# Reading a Charged Surface: Edits to an Antibody Fv Against a Bacterial HTH Domain

The surface covered by the binder is a patchwork of charge. Lysines and arginines sit beside glutamates on its helices, and a loop between them adds a phenylalanine, a serine and another glutamate. A second patch, near the far end of the chain, offers an isoleucine, a glutamate and a lysine. The target is an HTH cro/C1-type domain-containing protein from Bacteria, a family best known for binding DNA.

The binder is an antibody Fv, with a heavy chain (HC) and a light chain (LC). All structures and binding effects here were computed with a model, not measured in a laboratory.

Target sequence: MQEIEQKYLYNISKNIKKFRENKEFSQEFLAEQVECSREFINRVENRKEDVSLKMLLKIAYFLEIQPQKFFDNVV

Starting binder sequence: VH: QVQLVQSGAEVKKPGASVKVSCKASGYDFTDYNLHWVRQAPGQGLEWMGYIYAGKDRTEYNQKFKDRVTMTRDTSTSTVYMELSSLRSEDTAVYYCARLQLASGEDAYWGQGTLVTVSS VL: DVVMTQSPLSLPVTLGQPASISCRSSQSVVNDDGDSLLHWFQQRPGQSPRRLIYKASNRDSGVPDRFSGSGSGTDFTLKISRVEAEDVGVYYCSQSVNGKATFGGGTKVEIK

A model of the two together, with the target as the first chain:
């Protein structure tokens, strides 16, 4: 249980940063799109804050990334 | 395998327009931006702009803003760069590239398209 | 807007000796996530460019460890610890803050 949880929470955080960077978004620009603070995006990307499923789906929508890709291992 | 294949060389007269294509394969086309970078003979690299392949969002170098248009066709996974009002100083090799200038993912470059502008 | 100034323009080097290339930006290249968005590219004769270093100091996959990047704010350096024949080419720095890129003018590395 805890191993699966930590693995996928790590993957989500790393993939949010990666996909944001791939689209050339600053943290502020992404935060504006999903209506949260830049500090929240920063904490999520650094594993200091969990992201809700609803927020993850908002992020996926604005980055135009299929939601399942946020769970992929970061190599 | 990721590939970016560009259209062939062009010879144009001053005042004309050129449209260079870049067909992407081997990855999810809408997941990445595609950049255009040109290089005049014997000169350095010059960034022209990028297009967000998933939406019609572009970012242009101010130098080219009034003359460049970038478009894409998601059904063929192809990006186009059109440069109008051509001058002799626009003679260059034009590269398309899948760049993630902020991330460590692999970057890929097209083979380049020589555009020659002469009378 | 952001001007990237490289020095030297030409760098003749002896095989096996170190080489150092400087890049200076007209304004900070630090992004709002704290990363320095300064990158280094190599273009060998007759080839498309290749990225070597991203975010000031991170080597791309397959780049030999004799290449290293350092610096912060507006001053950055690319070092080659021991130059090999395959390192001949032109090296460009580039910044990408706010999604707009600019390249330095290039440094031509050649074996003397």
């Amino acid at each position: 249980m805890q191993e699966i949880e930590q693995k996928y929470l790590y993957n989500i955080s790393k993939n949010i940063k990666k996909f944001r960077e791939n689209k050339e978004f600053s943290q502020e620009f992404l935060a504006e799109q999903v209506e949260c603070s830049r500090e929240f995006i920063n904490r999520v990307e650094n594993r200091k804050e969990d992201v809700s499923l609803k927020m993850l789906l908002k992020i996926a929508y604005f980055l135009e990334i299929q939601p399942q890709k946020f769970f992929d291992n970061v190599v | 395998q990721v590939q970016l294949v560009q259209s062939g060389a062009e010879v144009k007269k001053p005042g004309a327009s050129v449209k260079v294509s870049c067909k992407a394969s081997g990855y999810d086309f809408t997941d990445y931006n595609l950049h255009w970078v040109r290089q005049a003979p014997g000169q350095g690299l010059e960034w022209m702009g990028y297009i967000y392949a998933g939406k019609d969002r572009t970012e242009y170098n101010q130098k080219f803003k009034d003359r460049v248009t970038m478009t894409r066709d998601t059904s063929t996974s192809t990006v186009y760069m059109e440069l109008s009002s051509l001058r002799s100083e626009d003679t260059a090799v034009y590269y398309c590239a899948r760049l993630q200038l902020a991330s460590g993912e692999d970057a890929y470059w097209g083979q380049g398209t020589l555009v020659t502008v002469s009378s | 807007d952001v001007v990237m100034t490289q020095s030297p323009l030409s760098l003749p080097v002896t095989l096996g000796q170190p080489a150092s290339i400087s890049c200076r930006s007209s304004q900070s290249v630090v992004n709002d996530d704290g990363d320095s968005l300064l990158h280094w590219f190599q273009q060998r004769p007759g080839q498309s460019p290749r990225r070597l270093i991203y975010k000031a100091s991170n080597r791309d996959s397959g780049v030999p460890d004799r290449f290293s990047g350092s610096g912060s704010g507006t001053d950055f350096t690319l070092k080659i610890s021991r130059v090999e024949a395959e390192d001949v080419g032109v090296y460009y720095c580039s910044q990408s803050v706010n999604g707009k890129a600019t390249f330095g003018g290039g440094t031509k590395v050649e074996i003397k």

Numbers run sequentially along each chain. Binder residues carry the prefix HC or LC; residues without one belong to the target.

In the starting model, HC Asp28 and HC Asp31 formed salt bridges with Lys69, while HC Asn33 and HC Tyr52 contacted Lys23. HC Glu105 paired with Lys18. On the light chain, Asp33 paired with Lys17 and Arg20, Asp35 with Lys17, and Lys55 with Glu21. LC Asp32 hydrogen-bonded to the backbone of Gln27 and Glu28.

## Trial 1: CDR-H1, H2, H3 and L1

Introducing HC Asn33Arg + HC Tyr52Phe + HC Leu101Ile + LC Asp35Leu into the binder was predicted to decrease its affinity for the target sharply, relative to the starting design. HC Asn33 and HC Tyr52 had both contacted Lys23, HC Leu101 had only grazed Glu24, and LC Asp35 had bridged to Lys17. The model gave no reliable placement for the new side chains. Leucine cannot replace an aspartate's salt bridge, which may have contributed, but the four effects cannot be separated. The starting design was kept.

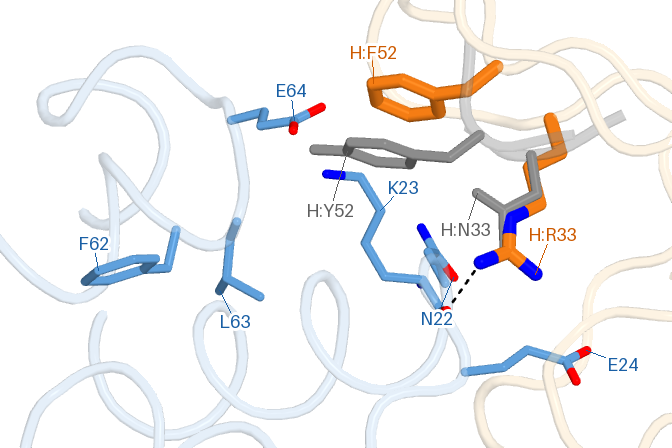
HC Asn33Arg and HC Tyr52Phe, with old side chains in gray, new ones in orange and the target's Asn22, Lys23, Glu24, Phe62, Leu63 and Glu64 in blue. Each close-up shows one of several predicted models, with close polar atoms joined by dashes; the description keeps to bonds found in a majority of the models.

## Trial 2: CDR-H1, H2 and L1

Modeling suggested that, upon HC Asp31Arg + HC Tyr52Phe + HC Gly54Ile + LC Asn31Asp, the binder lost much of its affinity for the target. HC Asp31 had paired with Lys69 and rested against Ile65; HC Gly54 and LC Asn31 had made only marginal contacts. The new interface could not be modelled reliably. Arginine would place positive charge near Lys69, a plausible source of repulsion, though the edits were never tested apart. The starting design remained the best.

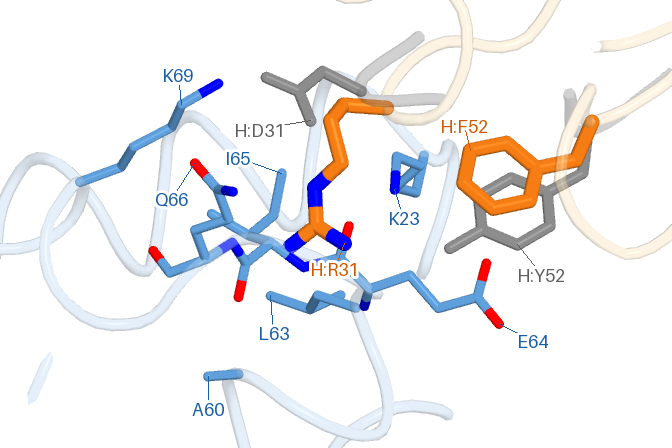
HC Asp31Arg and HC Tyr52Phe, laid onto the earlier design's pose, near the target's Lys23, Ala60, Leu63, Glu64, Ile65, Gln66 and Lys69.

## Trial 3: CDR-H2 and L1

HC Tyr52Pro + HC Lys55His + LC Asp32His + LC Asp35Pro was worth a look, because it was predicted to impair binding to the target severely. Before the change, HC Lys55 lay against Glu64, LC Asp32 held the backbone of Gln27 and Glu28, and LC Asp35 bridged to Lys17. No trustworthy new contacts emerged. The loss of two aspartates facing a partly basic surface may have hurt, but the share of each edit is unknown. All four were dropped.

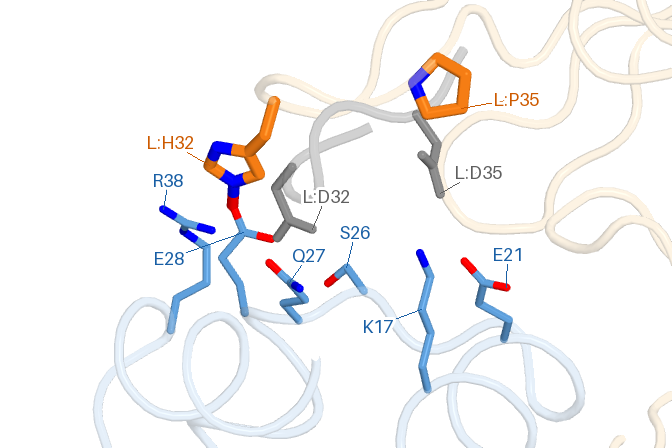
LC Asp32His and LC Asp35Pro beside the target's Lys17, Glu21, Ser26, Gln27, Glu28 and Arg38.

## Trial 4: CDR-H2, H3 and L1

Introducing HC Lys55Arg + HC Gln100Ser + HC Leu101Arg + LC Asn31Glu into the binder was predicted to increase its affinity for the target. HC Arg55 kept its place against Glu64, added a salt bridge to it and hydrogen-bonded to the backbone of Tyr61. HC Ser100 gained a hydrogen bond to Asn22. HC Arg101, replacing a leucine with little contact, bridged to Glu21 and Glu24 despite lying near Arg20. LC Glu31 settled against Ser26. HC Ser103 lost its contacts with Glu21 and Asn22. The new arginine–glutamate pairs probably helped, but the gain belongs to the group. These four edits were carried forward as the best design so far.

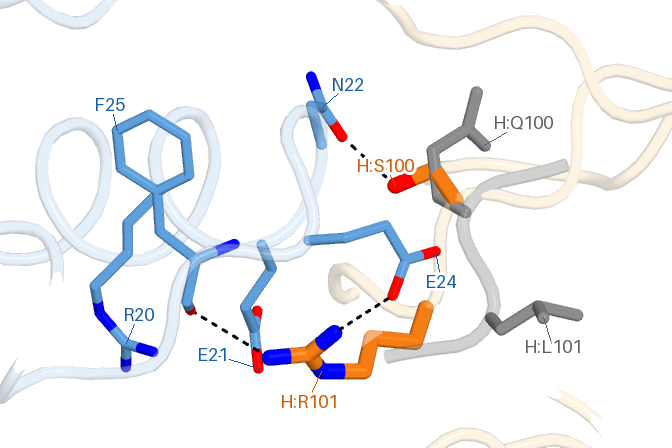
HC Leu101Arg and HC Gln100Ser among the target's Arg20, Glu21, Asn22, Glu24 and Phe25.

## Trial 5: CDR-H2

Modeling suggested that, upon HC Asp56Gly, the binder retained its affinity for the target. Neither the aspartate nor the glycine had a steady contact with the target, so removing this side chain probably cost little. The best design so far stayed as it was, with Asp56 in place.

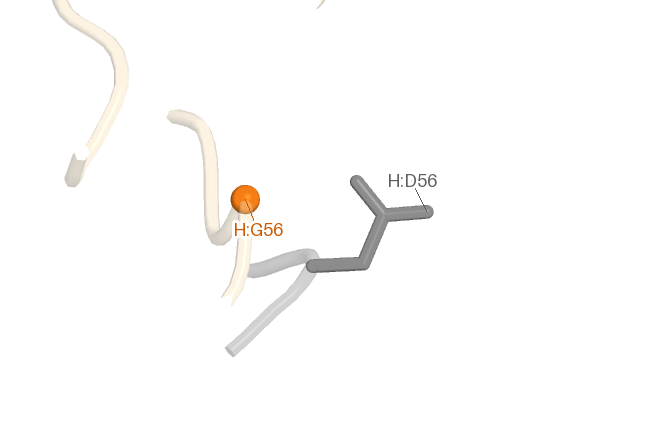
HC Asp56Gly, with no target residue close enough to be drawn.

## Trial 6: CDR-H1

HC Tyr32Pro was worth a look, because it was predicted to leave binding to the target about the same. Tyrosine and proline both rested against Asn22. Nearby, HC Asp31 gave up its salt bridge with Lys69 but touched Phe19 and hydrogen-bonded to Asn22, while the backbones of HC Asn33 and Asn22 joined. These gains and losses may have balanced. The edit was not carried forward.

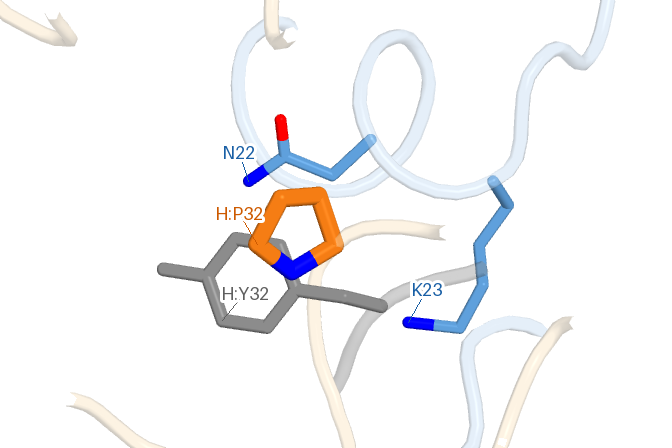
HC Tyr32Pro beside the target's Asn22 and Lys23.

## Trial 7: CDR-H1

Introducing HC Asp28Glu into the binder was predicted to decrease its affinity for the target. Aspartate had made a salt bridge with Lys69; glutamate, with the same charge, merely grazed that lysine. The extra length of glutamate may have suited this spot poorly. Asp28 was kept.

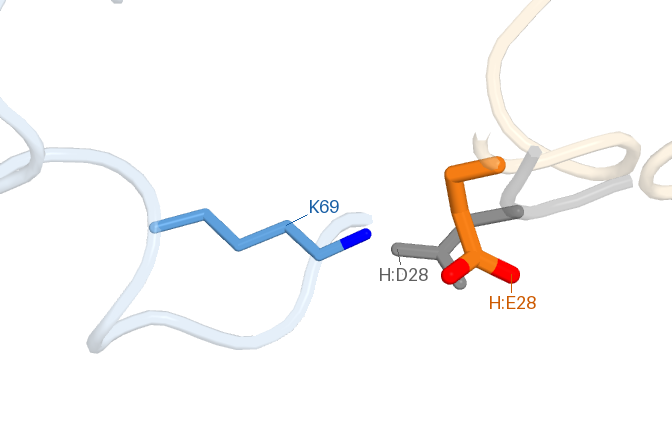
HC Asp28Glu facing the target's Lys69.

## Trial 8: CDR-L1

Modeling suggested that, upon LC Asp32Asn, the binder lost affinity for the target. The aspartate side chain had hydrogen-bonded to the backbone of Gln27 and Glu28, and the residue's own backbone had bonded to Arg38. Asparagine kept only its contact against Arg38. The two side chains are close in size, so the lost negative charge is a likely cause. The best design so far retained Asp32.

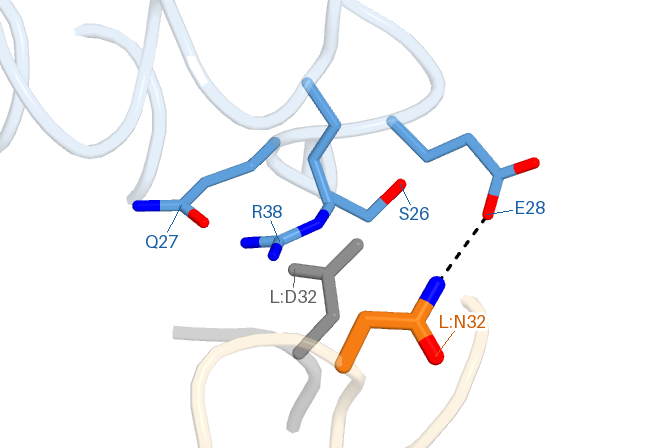
LC Asp32Asn beside the target's Ser26, Gln27, Glu28 and Arg38.

## Trial 9: CDR-H1, L1 and L2

HC Tyr32Asn + HC Asn33Ser + LC Asp35Glu + LC Lys55Gly was worth a look, because it was predicted to impair binding to the target severely. The old residues had touched Asn22, hydrogen-bonded to the backbone of Lys23, bridged to Lys17 and bridged to Glu21, respectively. The replacements could not be placed reliably. Glycine cannot pair with Glu21, which may be part of the problem, but no edit can be blamed alone. The group was rejected.

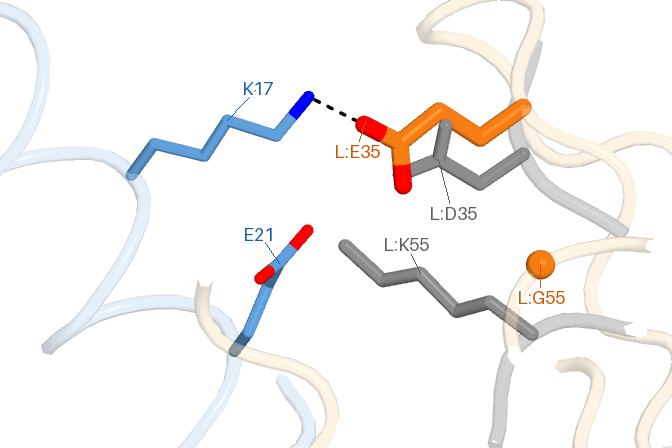
LC Asp35Glu and LC Lys55Gly near the target's Lys17 and Glu21.

## Trial 10: CDR-L1

Introducing LC Asp32Gly into the binder was predicted to decrease its affinity for the target. The aspartate's hydrogen bonds to the backbone of Gln27 and Glu28 vanished, leaving a faint contact with Arg38. LC Asp33 and LC Asp35 also lost their salt bridges, which a new one between HC Arg57 and Glu64 evidently did not offset. Glycine has no side chain with which to replace the lost bonds, a probable reason for the decline. Asp32 stayed.

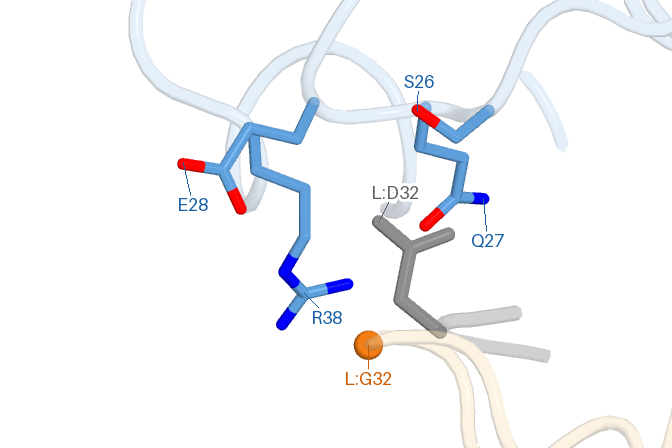
LC Asp32Gly beside the target's Ser26, Gln27, Glu28 and Arg38.

## Trial 11: CDR-L2

Modeling suggested that, upon LC Ala56Val, the binder gained affinity for the target. Neither alanine nor valine touched the target steadily. The one recorded gain was on the other chain, where HC Asp31 came to rest against Ile65. The contacts do not convincingly explain the improvement. Val56 nevertheless joined the best design so far.

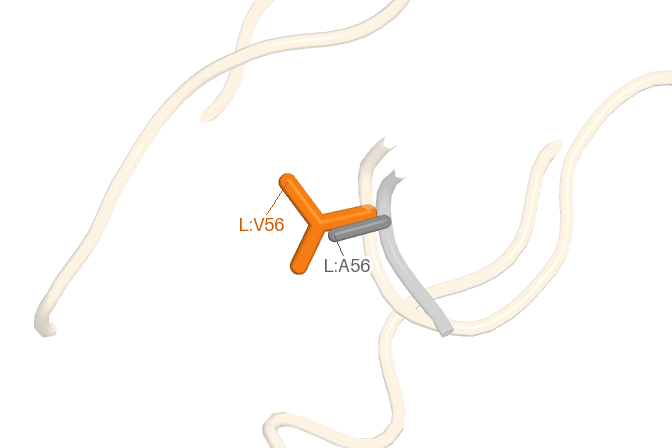
LC Ala56Val, with no target residue close enough to be drawn.

## Trial 12: CDR-L1

LC Asp32Pro was worth a look, because it was predicted to impair binding to the target severely. Proline still lay against Arg38, but every hydrogen bond made by Asp32 was gone, as was a contact between HC Ala102 and Glu21. Proline's side chain cannot form hydrogen bonds, which probably contributed. The best design so far again kept Asp32.

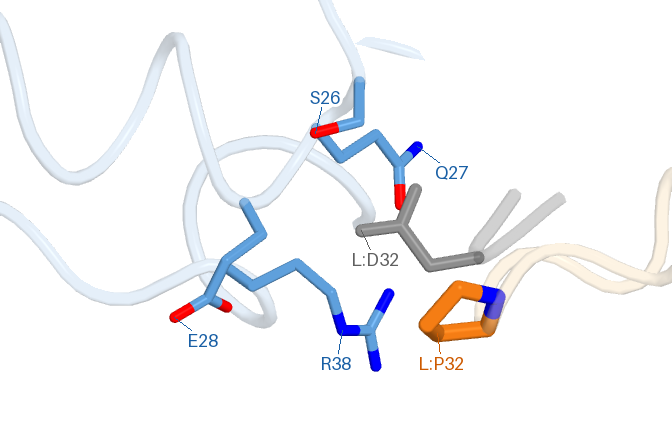
LC Asp32Pro beside the target's Ser26, Gln27, Glu28 and Arg38.

## Trial 13: CDR-H2

Introducing HC Tyr52Ser into the binder was predicted to increase its affinity for the target. In the design then in hand, the tyrosine lay against Phe25; serine instead hydrogen-bonded to Glu64. Around it, HC Arg55 reached Tyr61, and HC Arg57 contacted Phe25 and hydrogen-bonded to the backbone of Lys23. The smaller side chain may have left more room for these arginines. Ser52 became part of the best design so far.

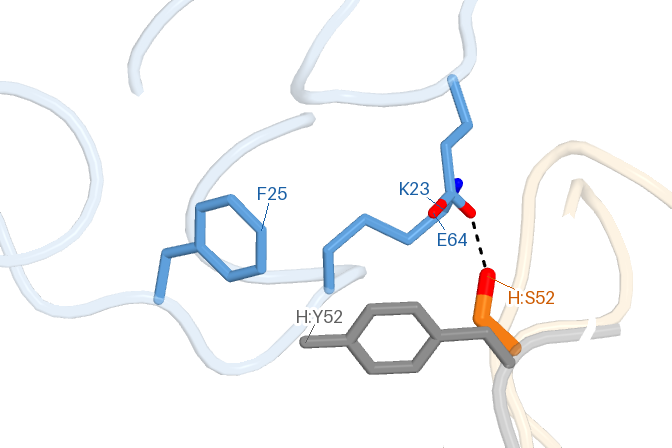
HC Tyr52Ser near the target's Lys23, Phe25 and Glu64.

## Trial 14: CDR-H1

Modeling suggested that, upon HC Tyr32Phe, the binder retained its affinity for the target. Phenylalanine kept the contact with Asn22, although HC Glu105 drew away from that residue. The tyrosine's hydroxyl was apparently not essential. The edit was not adopted, and Tyr32 remained.

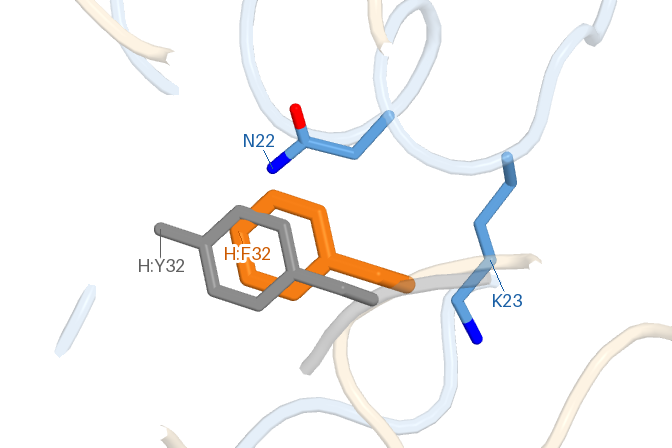
HC Tyr32Phe beside the target's Asn22 and Lys23.

## Trial 15: CDR-L3

LC Ser96Leu was worth a look, because it was predicted to impair binding to the target. Serine had only brushed Glu24, whereas leucine lay firmly against it. HC His35 gained a hydrogen bond to Glu24, but HC Ser100 and HC Glu105 lost contact with Asn22. A greasy side chain against a charged glutamate is a poor match, which may explain the loss. Ser96 was retained.

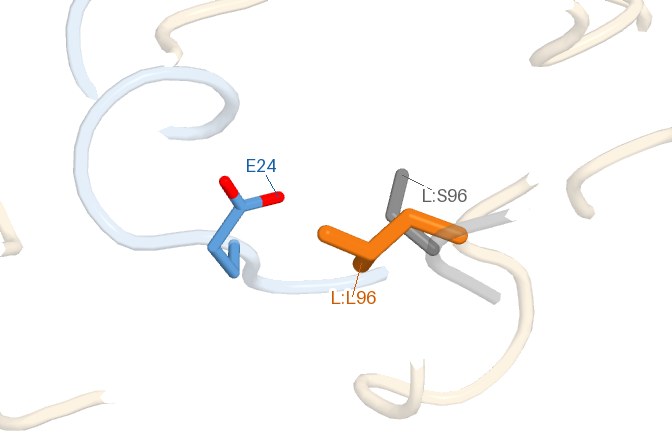
LC Ser96Leu beside the target's Glu24.

## Trial 16: CDR-H2

Introducing HC Tyr50Phe into the binder was predicted to leave its affinity for the target about the same. Both aromatic rings rested against Glu24, so the hydroxyl probably mattered little. The best design so far kept Tyr50.

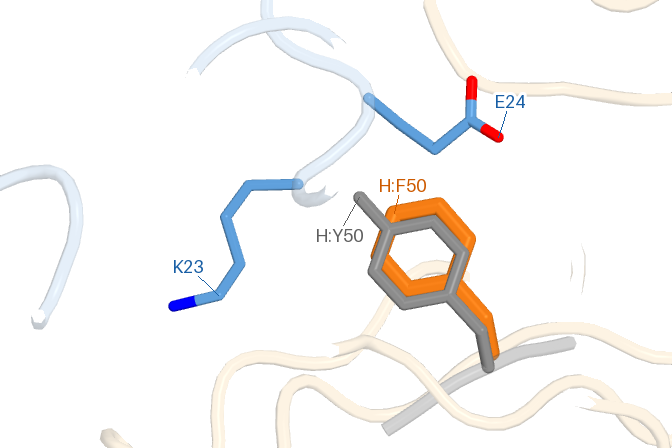
HC Tyr50Phe near the target's Lys23 and Glu24.

## Trial 17: CDR-H2, H3, L1 and L3

Modeling suggested that, upon HC Arg57Ser + HC Ser100Asp + LC Asp33Ser + LC Ser96Asp, the binder lost much of its affinity for the target. HC Ser57 gave up arginine's contacts with Lys23, Phe25 and Glu64. HC Asp100 lost the hydrogen bond to Asn22, LC Ser33 lost the salt bridges to Lys17 and Arg20, and LC Asp96 sat near the like-charged Glu24. LC Glu31 gained a bridge to Arg20, seemingly too little to compensate. Lost charge pairing is a likely theme, though no single edit can be held responsible. None was kept.

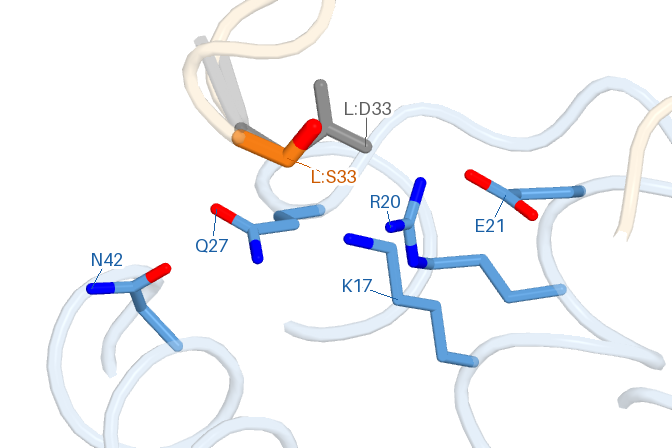
LC Asp33Ser near the target's Lys17, Arg20, Glu21, Gln27 and Asn42.

## Trial 18: CDR-H1 and L1

HC Asp28Glu + HC Asp31Trp + LC Glu31Ser + LC Asp32Gln was worth a look, because it was predicted to impair binding to the target severely. HC Glu28 lost Lys69 altogether. HC Trp31 touched Phe19, Ile65 and Lys69 but could not form aspartate's salt bridge. LC Ser31 lost Ser26, while LC Gln32 kept its hydrogen bonds to the backbone of Gln27 and Glu28. Fewer acidic groups near Lys69 may have weakened the interface, but the edits were not separated. The best design so far stood.

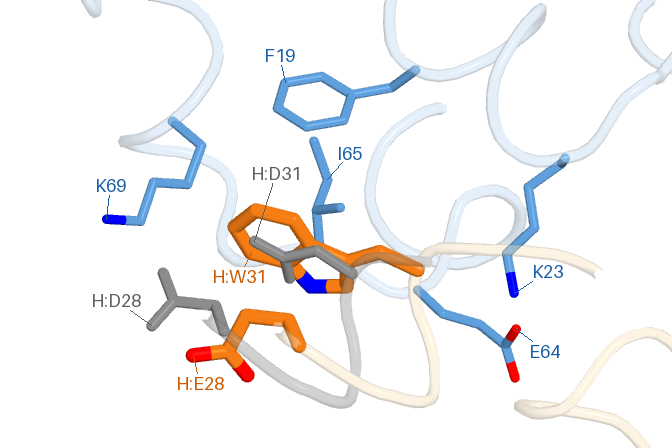
HC Asp31Trp and HC Asp28Glu near the target's Phe19, Lys23, Glu64, Ile65 and Lys69.

## The Overall Best Design

The overall best design was the one reached in trial 13. It carried HC Lys55Arg, HC Tyr52Ser, HC Gln100Ser, HC Leu101Arg, LC Asn31Glu and LC Ala56Val, and was predicted to bind far better than the starting design. Whether it binds in reality is unknown.

Final binder sequence: VH: QVQLVQSGAEVKKPGASVKVSCKASGYDFTDYNLHWVRQAPGQGLEWMGYISAGRDRTEYNQKFKDRVTMTRDTSTSTVYMELSSLRSEDTAVYYCARLSRASGEDAYWGQGTLVTVSS VL: DVVMTQSPLSLPVTLGQPASISCRSSQSVVEDDGDSLLHWFQQRPGQSPRRLIYKVSNRDSGVPDRFSGSGSGTDFTLKISRVEAEDVGVYYCSQSVNGKATFGGGTKVEIK

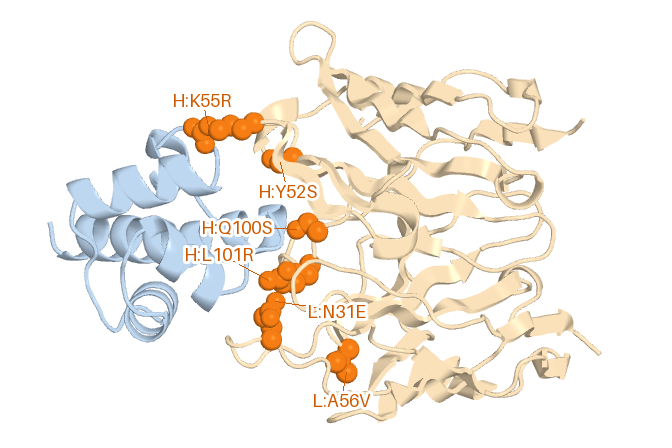
The whole final complex, with the target in pale blue, the binder in pale orange and the side chains that differ from the start as orange spheres.

## What This Target Wants from a Binder

The predictions favored matching charge with charge, residue by residue. The clearest case was LC 32, where aspartate served best: asparagine, glycine and proline each lowered predicted affinity on their own, and histidine and glutamine appeared only in failing groups. HC 28 also favored aspartate over the longer glutamate, opposite Lys69.

Other acidic positions deserve caution. HC Asp31, LC Asp33 and LC Asp35 faced basic residues, and replacements there accompanied large predicted losses, but always alongside other edits. Keeping them is sensible rather than proven. The same applies to LC Lys55, which paired with Glu21.

Arginine suited the glutamates. HC Arg55 and HC Arg101 arrived within a favorable group, and HC Arg57 was lost within an unfavorable one, so their individual worth remains an inference. At HC 52, small, polar serine was favored over tyrosine.

Some positions were more forgiving. HC 32 accepted tyrosine, phenylalanine or proline, HC 50 accepted either tyrosine or phenylalanine, and HC 56 tolerated glycine. LC Val56 was favored without a clear contact to explain it.

The predictions advised against leucine at LC 96, beside Glu24, and gave no support to aspartate there, though that was tested only in a group. More broadly, they favored avoiding edits that strip acids from the lysine-facing and arginine-facing parts of the binder, and avoiding many simultaneous changes to contacts that already work.